The target is a DNA alkylation repair protein from Bacillaceae: MSEQVSKLKALFDENKNAANAGPMEAYMKHHFPFLGIKAPERTRLTRQFLNETAIHKGKTLPVSFLKELWALPEREYHYTAIDFTQRMHKVYEKEHLPFFEELIVTNSWWDSVDGLAPNVLGPYFKAYPDRLHHADKWALHENMWLRRTAILYQLKEKEQTDEERLFRYCRQNAQDPEFFIRKAIGWALREYSKTKPEPVENFIEKESLSNLSKREGLKQIQRVKKECSW

The starting binder is a nanobody, numbered sequentially along its chain: QVQLVESGGGVVQPGRSLRLSCAASGFFSDDDDSGWYRQAPGKQRELVAYIDDSGEDIRYADSVKGRFTISRDNSKNTMYLQMNSLKPEDTAVYYCARFVGGPYVDLYWGQGTQVTVSS

This is the structural model for those sequences.
Amino acid sequence: MSEQVSKLKALFDENKNAANAGPMEAYMKHHFPFLGIKAPERTRLTRQFLNETAIHKGKTLPVSFLKELWALPEREYHYTAIDFTQRMHKVYEKEHLPFFEELIVTNSWWDSVDGLAPNVLGPYFKAYPDRLHHADKWALHENMWLRRTAILYQLKEKEQTDEERLFRYCRQNAQDPEFFIRKAIGWALREYSKTKPEPVENFIEKESLSNLSKREGLKQIQRVKKECSW
Amino acid sequence: QVQLVESGGGVVQPGRSLRLSCAASGFFSDDDDSGWYRQAPGKQRELVAYIDDSGEDIRYADSVKGRFTISRDNSKNTMYLQMNSLKPEDTAVYYCARFVGGPYVDLYWGQGTQVTVSS
């Protein structure tokens, strides 16, 4: 274990909270142990660590450090690794994609994938649009977390959303019985409808989506209609 | 910010019922999972009941199955715990919890409401 990882671990261990850890573990279906450190405190401790080490000021993504964090069992280290990777988006290289894919397919659950997709893969594919054929493959991949990433990586793109690609990935997964895929389709469509409600409404009307995907995808459109009816 | 306020606690005799309420303020509570936890003196806080955003995934601690019912009313942003056939072992401070969405789990607690079951 590197000196830097040991230092971060010492900071986090001093601040663990058993009252939070149990409920957080149960909420994540006991897939991961937790320290019980809530987001505001995790952010504060991470800032202290960065001020002391300056590891975030390098000109390269510190992949070895991030892999060490990812190898730790407690979920807060995984969140820290994702947040740190996102912070360093200006130093992404084309060759980082296998590392990002590793993060998607290991320690996988909805919380990590939902952090990675819009916050890491979104900026990556914006910087390297010639790599988008990988997202095309992910949308058809056997691993559902890669499929979910393909659906969600544009979640924050608003007007910059590649609508053809978003709708294609949703259509390709429309008959998937997997809850996390159905929910991802609904979420991506709901979010994009904040920018382009008519294309989303038309897509939902024309496509054979699950009831869950339809209901979730229409929530924003229906909320706006309700607010405008007096 | 999310604020959670419990109500409905009190002192009751064994075999009686109470209904707890947890009113939440905040946006898009439809997407948040919720639960009731309890903490007896000298013990760790434990799950009592959990309900997901849709109301379709409901879980209970073994000690309360068949006696307690969790429900939610998203139109009022309120969660309920109907506690029937109360036992002295149910005596605790009851907390509502909200798992607020973002890419990561974040956990909010109410201030708690005392439930005391004694003759």

All structures and outcomes described here are computed predictions, and none has been tested experimentally.

Is predicted binding preserved in the p.Asp30Asn variant? The binder's Asp30, in CDR1, only grazes the target's Lys219.

Result: No, it is predicted to be reduced, and the starting design remains the running best. The variant cannot be placed reliably on the target. Asparagine keeps the shape of aspartate but drops its charge, so an attraction to the lysine may be what is lost.

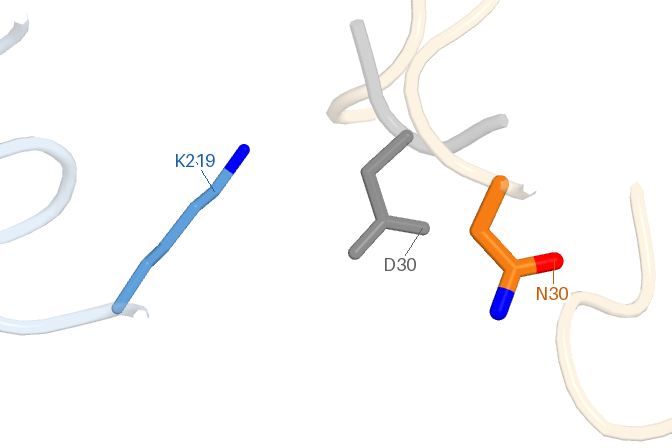
The p.Asp30Asn substitution, with the old side chain in gray, the new one in orange and the target's Lys219 in blue. Throughout, dashed lines are the polar contacts of just the one model drawn; the text follows the consensus of the predictions, so the two can differ.

Would p.Tyr104Leu strengthen the binder's modelled grip? Tyr104, in CDR3, rests against the target's Tyr79, Ile82 and Asp83, and hydrogen-bonds to Asp83.

Result: No, it is predicted to weaken the grip. No dependable bound structure emerges. Leucine is hydrophobic, but lacks the flat ring and hydroxyl that probably suit this partly polar patch.

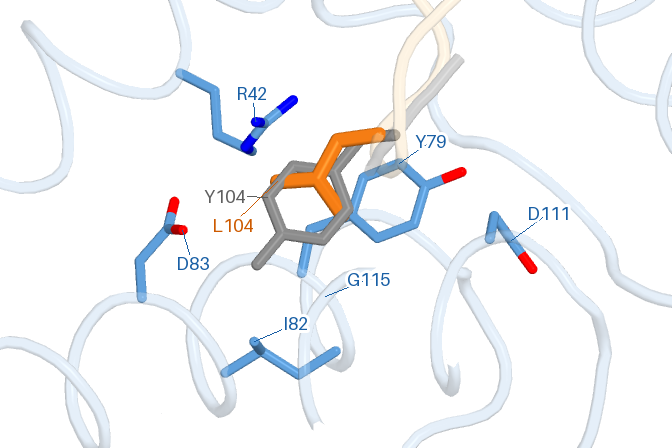
The p.Tyr104Leu substitution near the target's Tyr79, Ile82 and Asp83.

Should p.Asp33Asn be considered a downgrade from the running best? Asp33, in CDR1, lies against the target's Tyr27.

Result: No, it is a large predicted upgrade and becomes the running best. Asn33 hydrogen-bonds to Tyr27, and a neutral amide is probably easier to bury beside that ring than a charge. Elsewhere, the binder's Asp30 and Asp31 gain salt bridges to the target's Arg223, and its Tyr37 bonds to the backbone of target Pro23, while its Phe99 and Leu107 lose some packing.

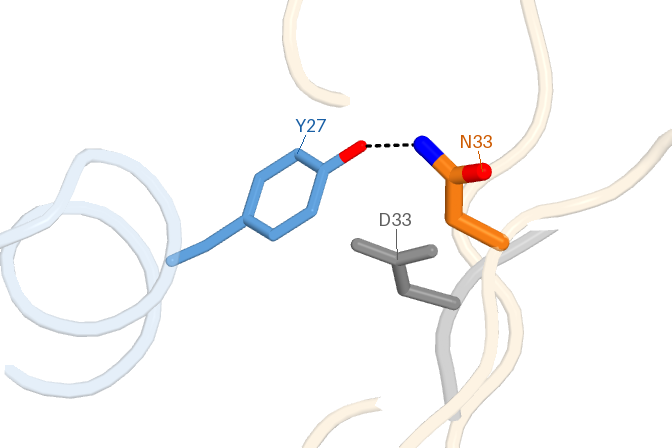
The p.Asp33Asn substitution beside the target's Tyr27.

Does predicted binding survive p.Asp30Leu? The binder's Asp30 now forms a salt bridge with the target's Arg223.

Result: No, it is predicted to fall sharply, and the binder's placement becomes uncertain. Both a polar and a hydrophobic neutral replacement have now done worse, which suggests that the negative charge matters here.

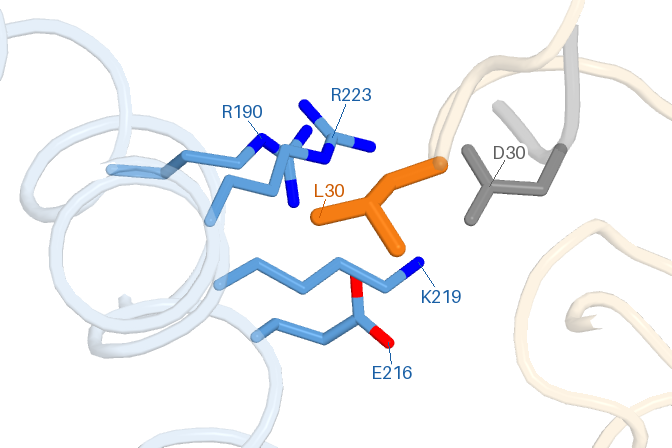
The p.Asp30Leu variant laid onto the earlier design's pose, with the target's Arg190, Glu216, Lys219 and Arg223.

Would p.Phe99Tyr tighten the modelled hold on the target? Phe99, in CDR3, presses against the target's Tyr27.

Result: No, the predicted hold is much weaker. Tyr99 still meets Tyr27, so the contacts do not explain the drop. One possibility is that the added hydroxyl is buried without a partner.

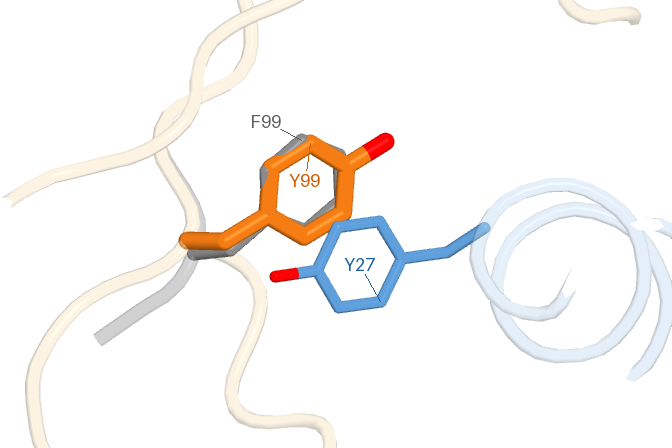
The p.Phe99Tyr substitution beside the target's Tyr27.

Does p.Val105Phe count as a downgrade? Val105, in CDR3, sits among the target's Met24, Tyr27, Met28 and Phe34.

Result: No, it is a predicted upgrade and joins Asn33 in the running best. Phe105 touches the same four residues, and its larger ring probably fills this methionine-rich, aromatic site more fully. The binder's Tyr104 gains a hydrogen bond to the backbone of target Tyr79, although its Asp31 loses the bridge to target Arg223 and its Pro103 loses packing against target Asp114.

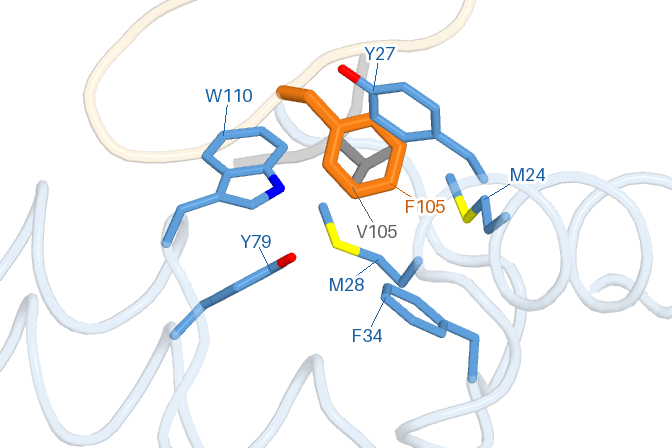
The p.Val105Phe substitution among the target's Met24, Tyr27, Met28 and Phe34.

Is computed binding maintained with p.Pro103Arg? Pro103, in CDR3, makes only light contact with the target's Asp111, Asp114, Gly115 and Asn119.

Result: No, it is predicted to decline. Arg103 forms a salt bridge with the target's Asp83, hydrogen-bonds to its Gln86 and leans on its Asn119. However, the binder loses hydrogen bonds from Asn33 and Tyr37, along with the bridge from its Asp52 to target Lys183. These losses may outweigh the gains, and proline's rigidity may also help shape the loop.

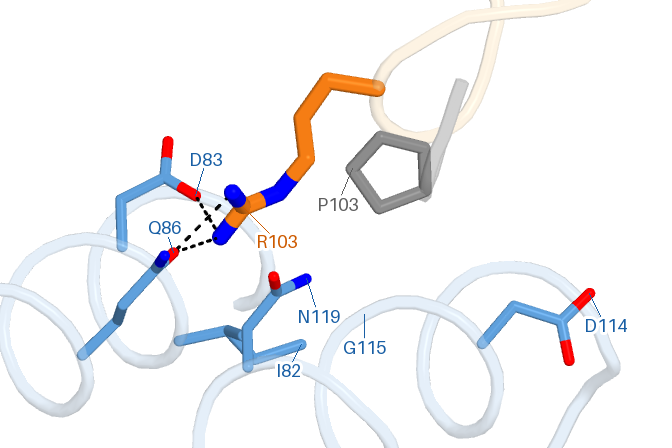
The p.Pro103Arg substitution with the target's Asp83, Gln86 and Asn119.

Would the reversal p.Asn33Asp strengthen the predicted grip now that the binder carries Phe105? Asn33 both touches and hydrogen-bonds to the target's Tyr27.

Result: No, the grip is expected to weaken. Asp33 keeps the packing but not the hydrogen bond, and the polar links from the binder's Tyr37 and Asp52 disappear too. A salt bridge gained between binder Asp57 and target Lys29 apparently does not compensate. Asparagine is thus preferred with either valine or phenylalanine at 105.

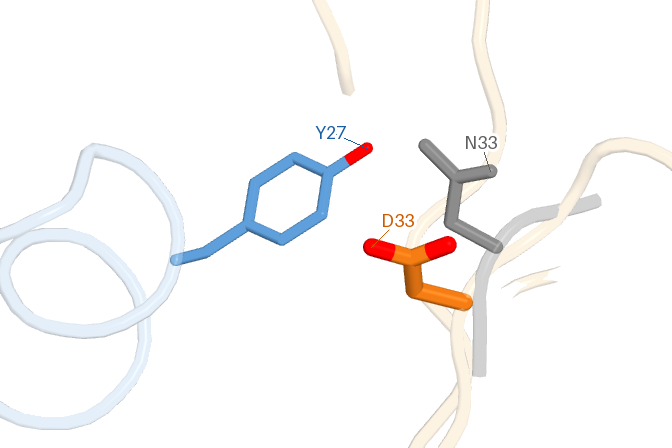
The p.Asn33Asp substitution beside the target's Tyr27.

Is p.Phe105Ile a downgrade from the running best? The binder's Phe105 nestles against the target's Met24, Tyr27, Met28 and Phe34.

Result: Yes, a large predicted downgrade. Ile105 reaches the same residues, but its neighbors Tyr104 and Asp106 lose their hydrogen bonds to the target backbone at Tyr79 and Ala39. Isoleucine and valine both branch close to the backbone and both trail phenylalanine, suggesting that shape matters here as well as hydrophobicity.

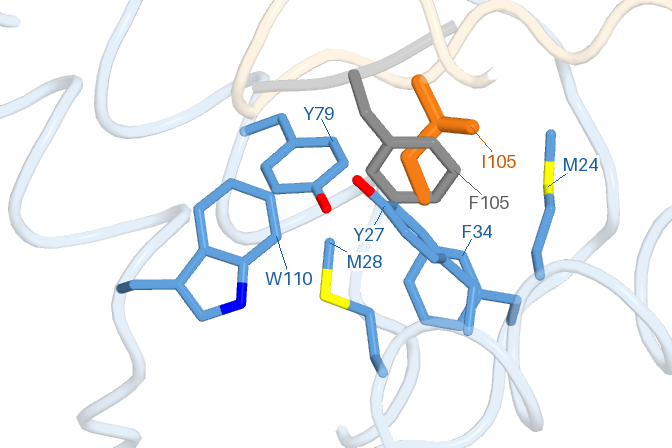
The p.Phe105Ile substitution among the target's Met24, Tyr27, Met28 and Phe34.

Is modelled binding preserved with p.Tyr104Thr? The binder's Tyr104 lies against the target's Tyr79, Ile82 and Asp83, with hydrogen bonds to Asp83 and the Tyr79 backbone.

Result: No, it is predicted to be greatly reduced, with no trustworthy bound arrangement. Threonine has a hydroxyl but is probably too short to reach the same partners. Together with the leucine result, this points to a need for tyrosine's combination of reach, ring and polar tip.

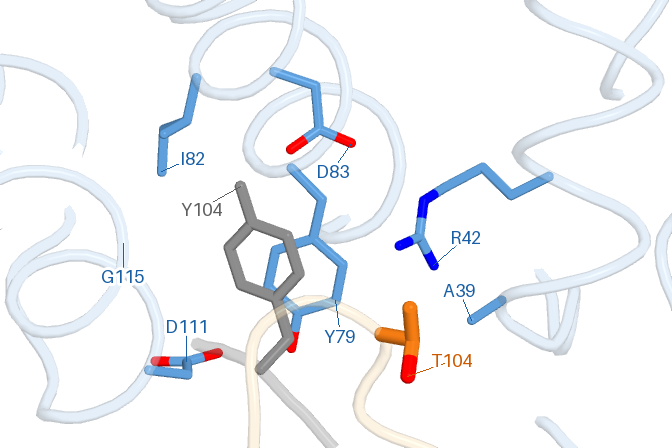
The p.Tyr104Thr variant laid onto the earlier design's pose, near the target's Tyr79, Ile82 and Asp83.

Would p.Leu107Trp give a firmer predicted grip? Leu107, in CDR3, makes a backbone hydrogen bond to the target's Lys38.

Result: No, the predicted grip is far weaker, and where the variant sits is unclear. A backbone contact does not make the side chain free to vary, and tryptophan may simply be too bulky here.

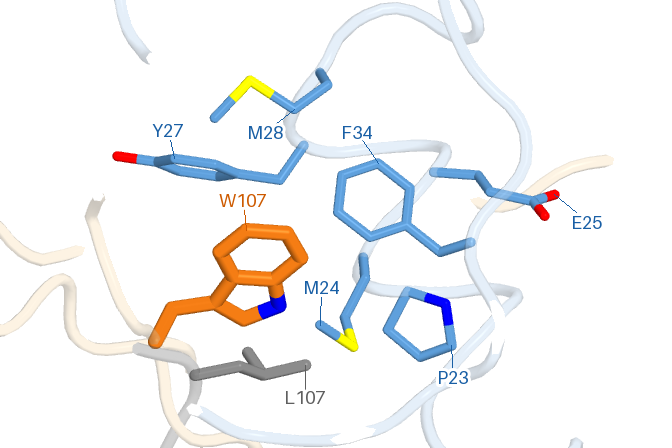
The p.Leu107Trp substitution near the target's Pro23, Met24 and Tyr27.

Should p.Tyr50Trp be regarded as a downgrade? Tyr50, in CDR2, is another ring resting on the target's Tyr27.

Result: Yes, the predicted downgrade is large. Trp50 still contacts Tyr27, and the binder's Phe99 and Leu107 gain packing. But its Asp52 and Asp53 both lose salt bridges to target Lys183, and its Tyr37 loses the bond to target Pro23. The larger ring probably nudges the binder out of alignment.

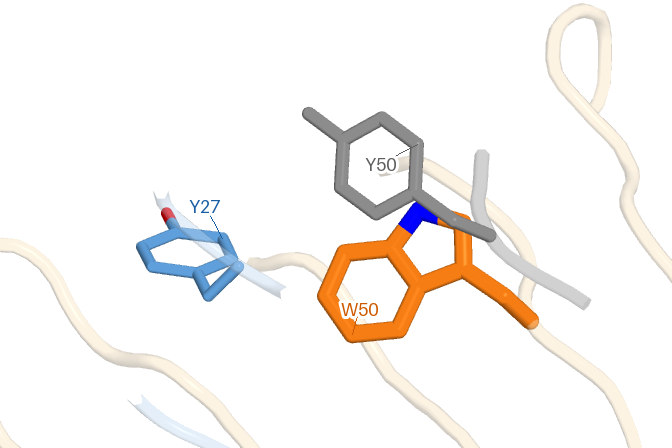
The p.Tyr50Trp substitution beside the target's Tyr27.

Does predicted binding hold up with p.Asn33Gln? The binder's Asn33 sits against the target's Tyr27 and hydrogen-bonds to it.

Result: No, it is predicted to drop. Gln33 touches Tyr27 without the hydrogen bond, and the binder shifts, separating its Tyr50 from target Tyr27 and breaking its Asp52 bridge to target Lys183. Since glutamine is an amide one carbon longer, this position appears to need the proper length as well as neutrality.

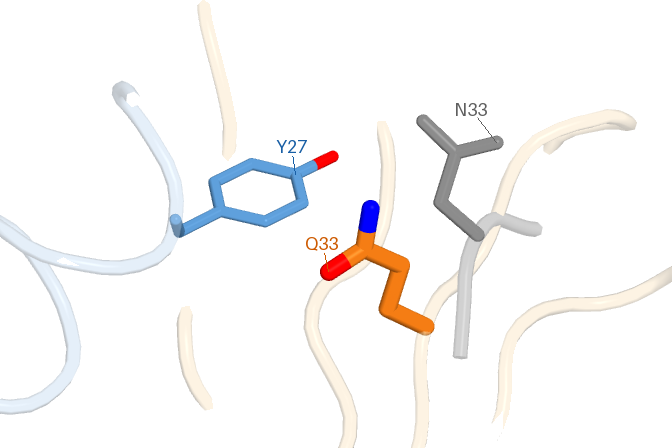
The p.Asn33Gln substitution beside the target's Tyr27.

Would p.Pro103Phe strengthen the computed hold? The binder's Pro103 just brushes the target's Asp111, Asp114, Gly115 and Asn119.

Result: No, the hold is predicted to loosen. Phe103 spreads over the target's Asp114, Gly115, Pro118 and Trp187, but the adjacent binder Tyr104 loses its bond to the backbone of target Tyr79. As with arginine, added contacts come with losses elsewhere, consistent with proline supporting the loop's shape.

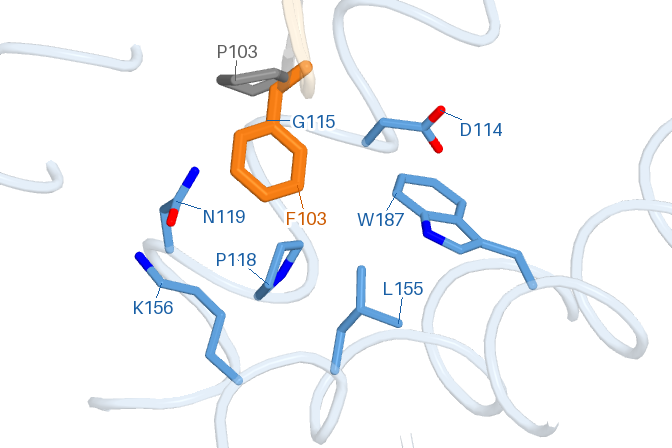
The p.Pro103Phe substitution with the target's Asp114, Gly115, Pro118 and Trp187.

Would p.Ser54Trp be a downgrade from the running best? Ser54, in CDR2, has only glancing contact with the target's Phe179, Lys183, Leu212, Arg215 and Glu216.

Result: Yes, a steep one is predicted. Trp54 lies against the target's Arg215, Glu216 and Lys219 and hydrogen-bonds to Glu216. Meanwhile, the binder's Asp52 and Glu56 lose salt bridges to target Lys183 and Arg182, respectively. The bulky ring probably props the acidic loop away from its basic partners.

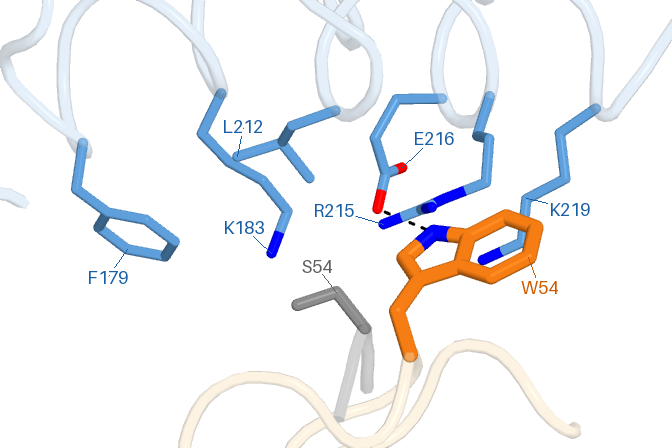
The p.Ser54Trp substitution with the target's Lys183, Arg215, Glu216 and Lys219.

Is predicted binding preserved in the p.Gly55Glu variant? Gly55, in CDR2, has no consistent contact with the target.

Result: It is predicted to be preserved and improved, making this the running best. Glu55 has no stable partner either, and binder Asn33 loses its packing against target Tyr27, so the contacts do not explain the gain. Extra negative charge may attract the target's basic patch from a distance, or replacing glycine may steady the loop.

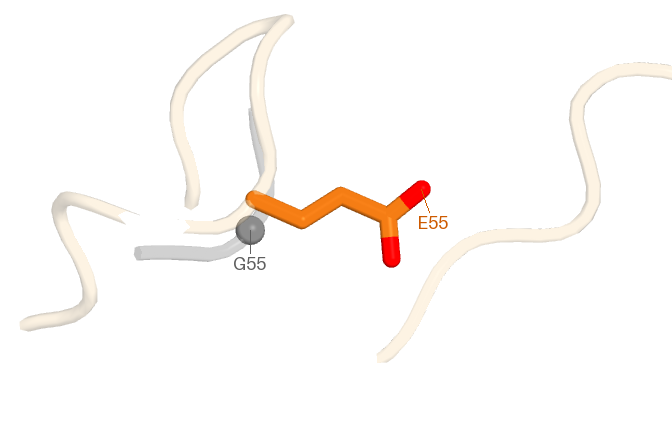
The p.Gly55Glu substitution, with no target residue close enough to be drawn.

The best design overall carries p.Asp33Asn, p.Gly55Glu and p.Val105Phe, and is predicted to be far better than the start, with a confidently modelled interface: QVQLVESGGGVVQPGRSLRLSCAASGFFSDDDNSGWYRQAPGKQRELVAYIDDSEEDIRYADSVKGRFTISRDNSKNTMYLQMNSLKPEDTAVYYCARFVGGPYFDLYWGQGTQVTVSS

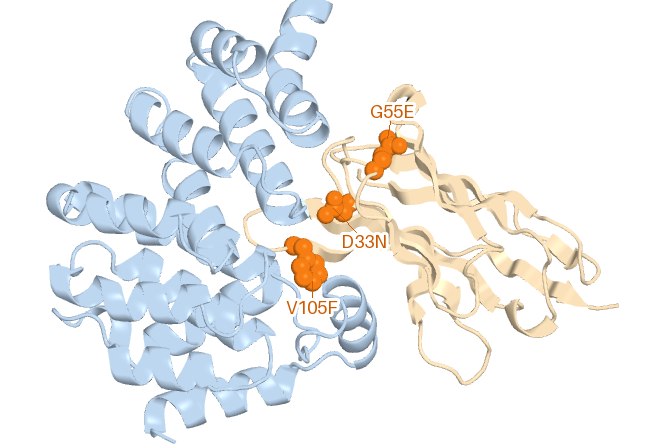
The whole final complex, with the target in pale blue, the binder in pale orange and the side chains that differ from the start as orange spheres.

The predictions favor a binder that fits closely around the target's Tyr27, using asparagine at 33, tyrosine at 50 and phenylalanine at 99. In CDR3, they favor phenylalanine at 105 for the target's methionine-rich patch, tyrosine at 104 for packing and hydrogen bonds to the target's Tyr79 and Asp83, proline at 103 and leucine at 107.

They also favor acidic loops. The binder's Asp52, Asp53 and Glu56 engage the target's Lys183, Arg182 and Arg215, with a small serine at 54 and glutamate at 55. Aspartate is worth keeping at 30, although it is not among the final design's steady contacts.

The changes to avoid, by these predictions, are tryptophan at 50, 54 or 107, a hydroxyl at 99, neutral residues at 30, and smaller, nonaromatic side chains at 104 or 105. Large side chains at lightly touching positions such as 54 and 103 also fare worse, apparently because their new contacts cost established hydrogen bonds and salt bridges.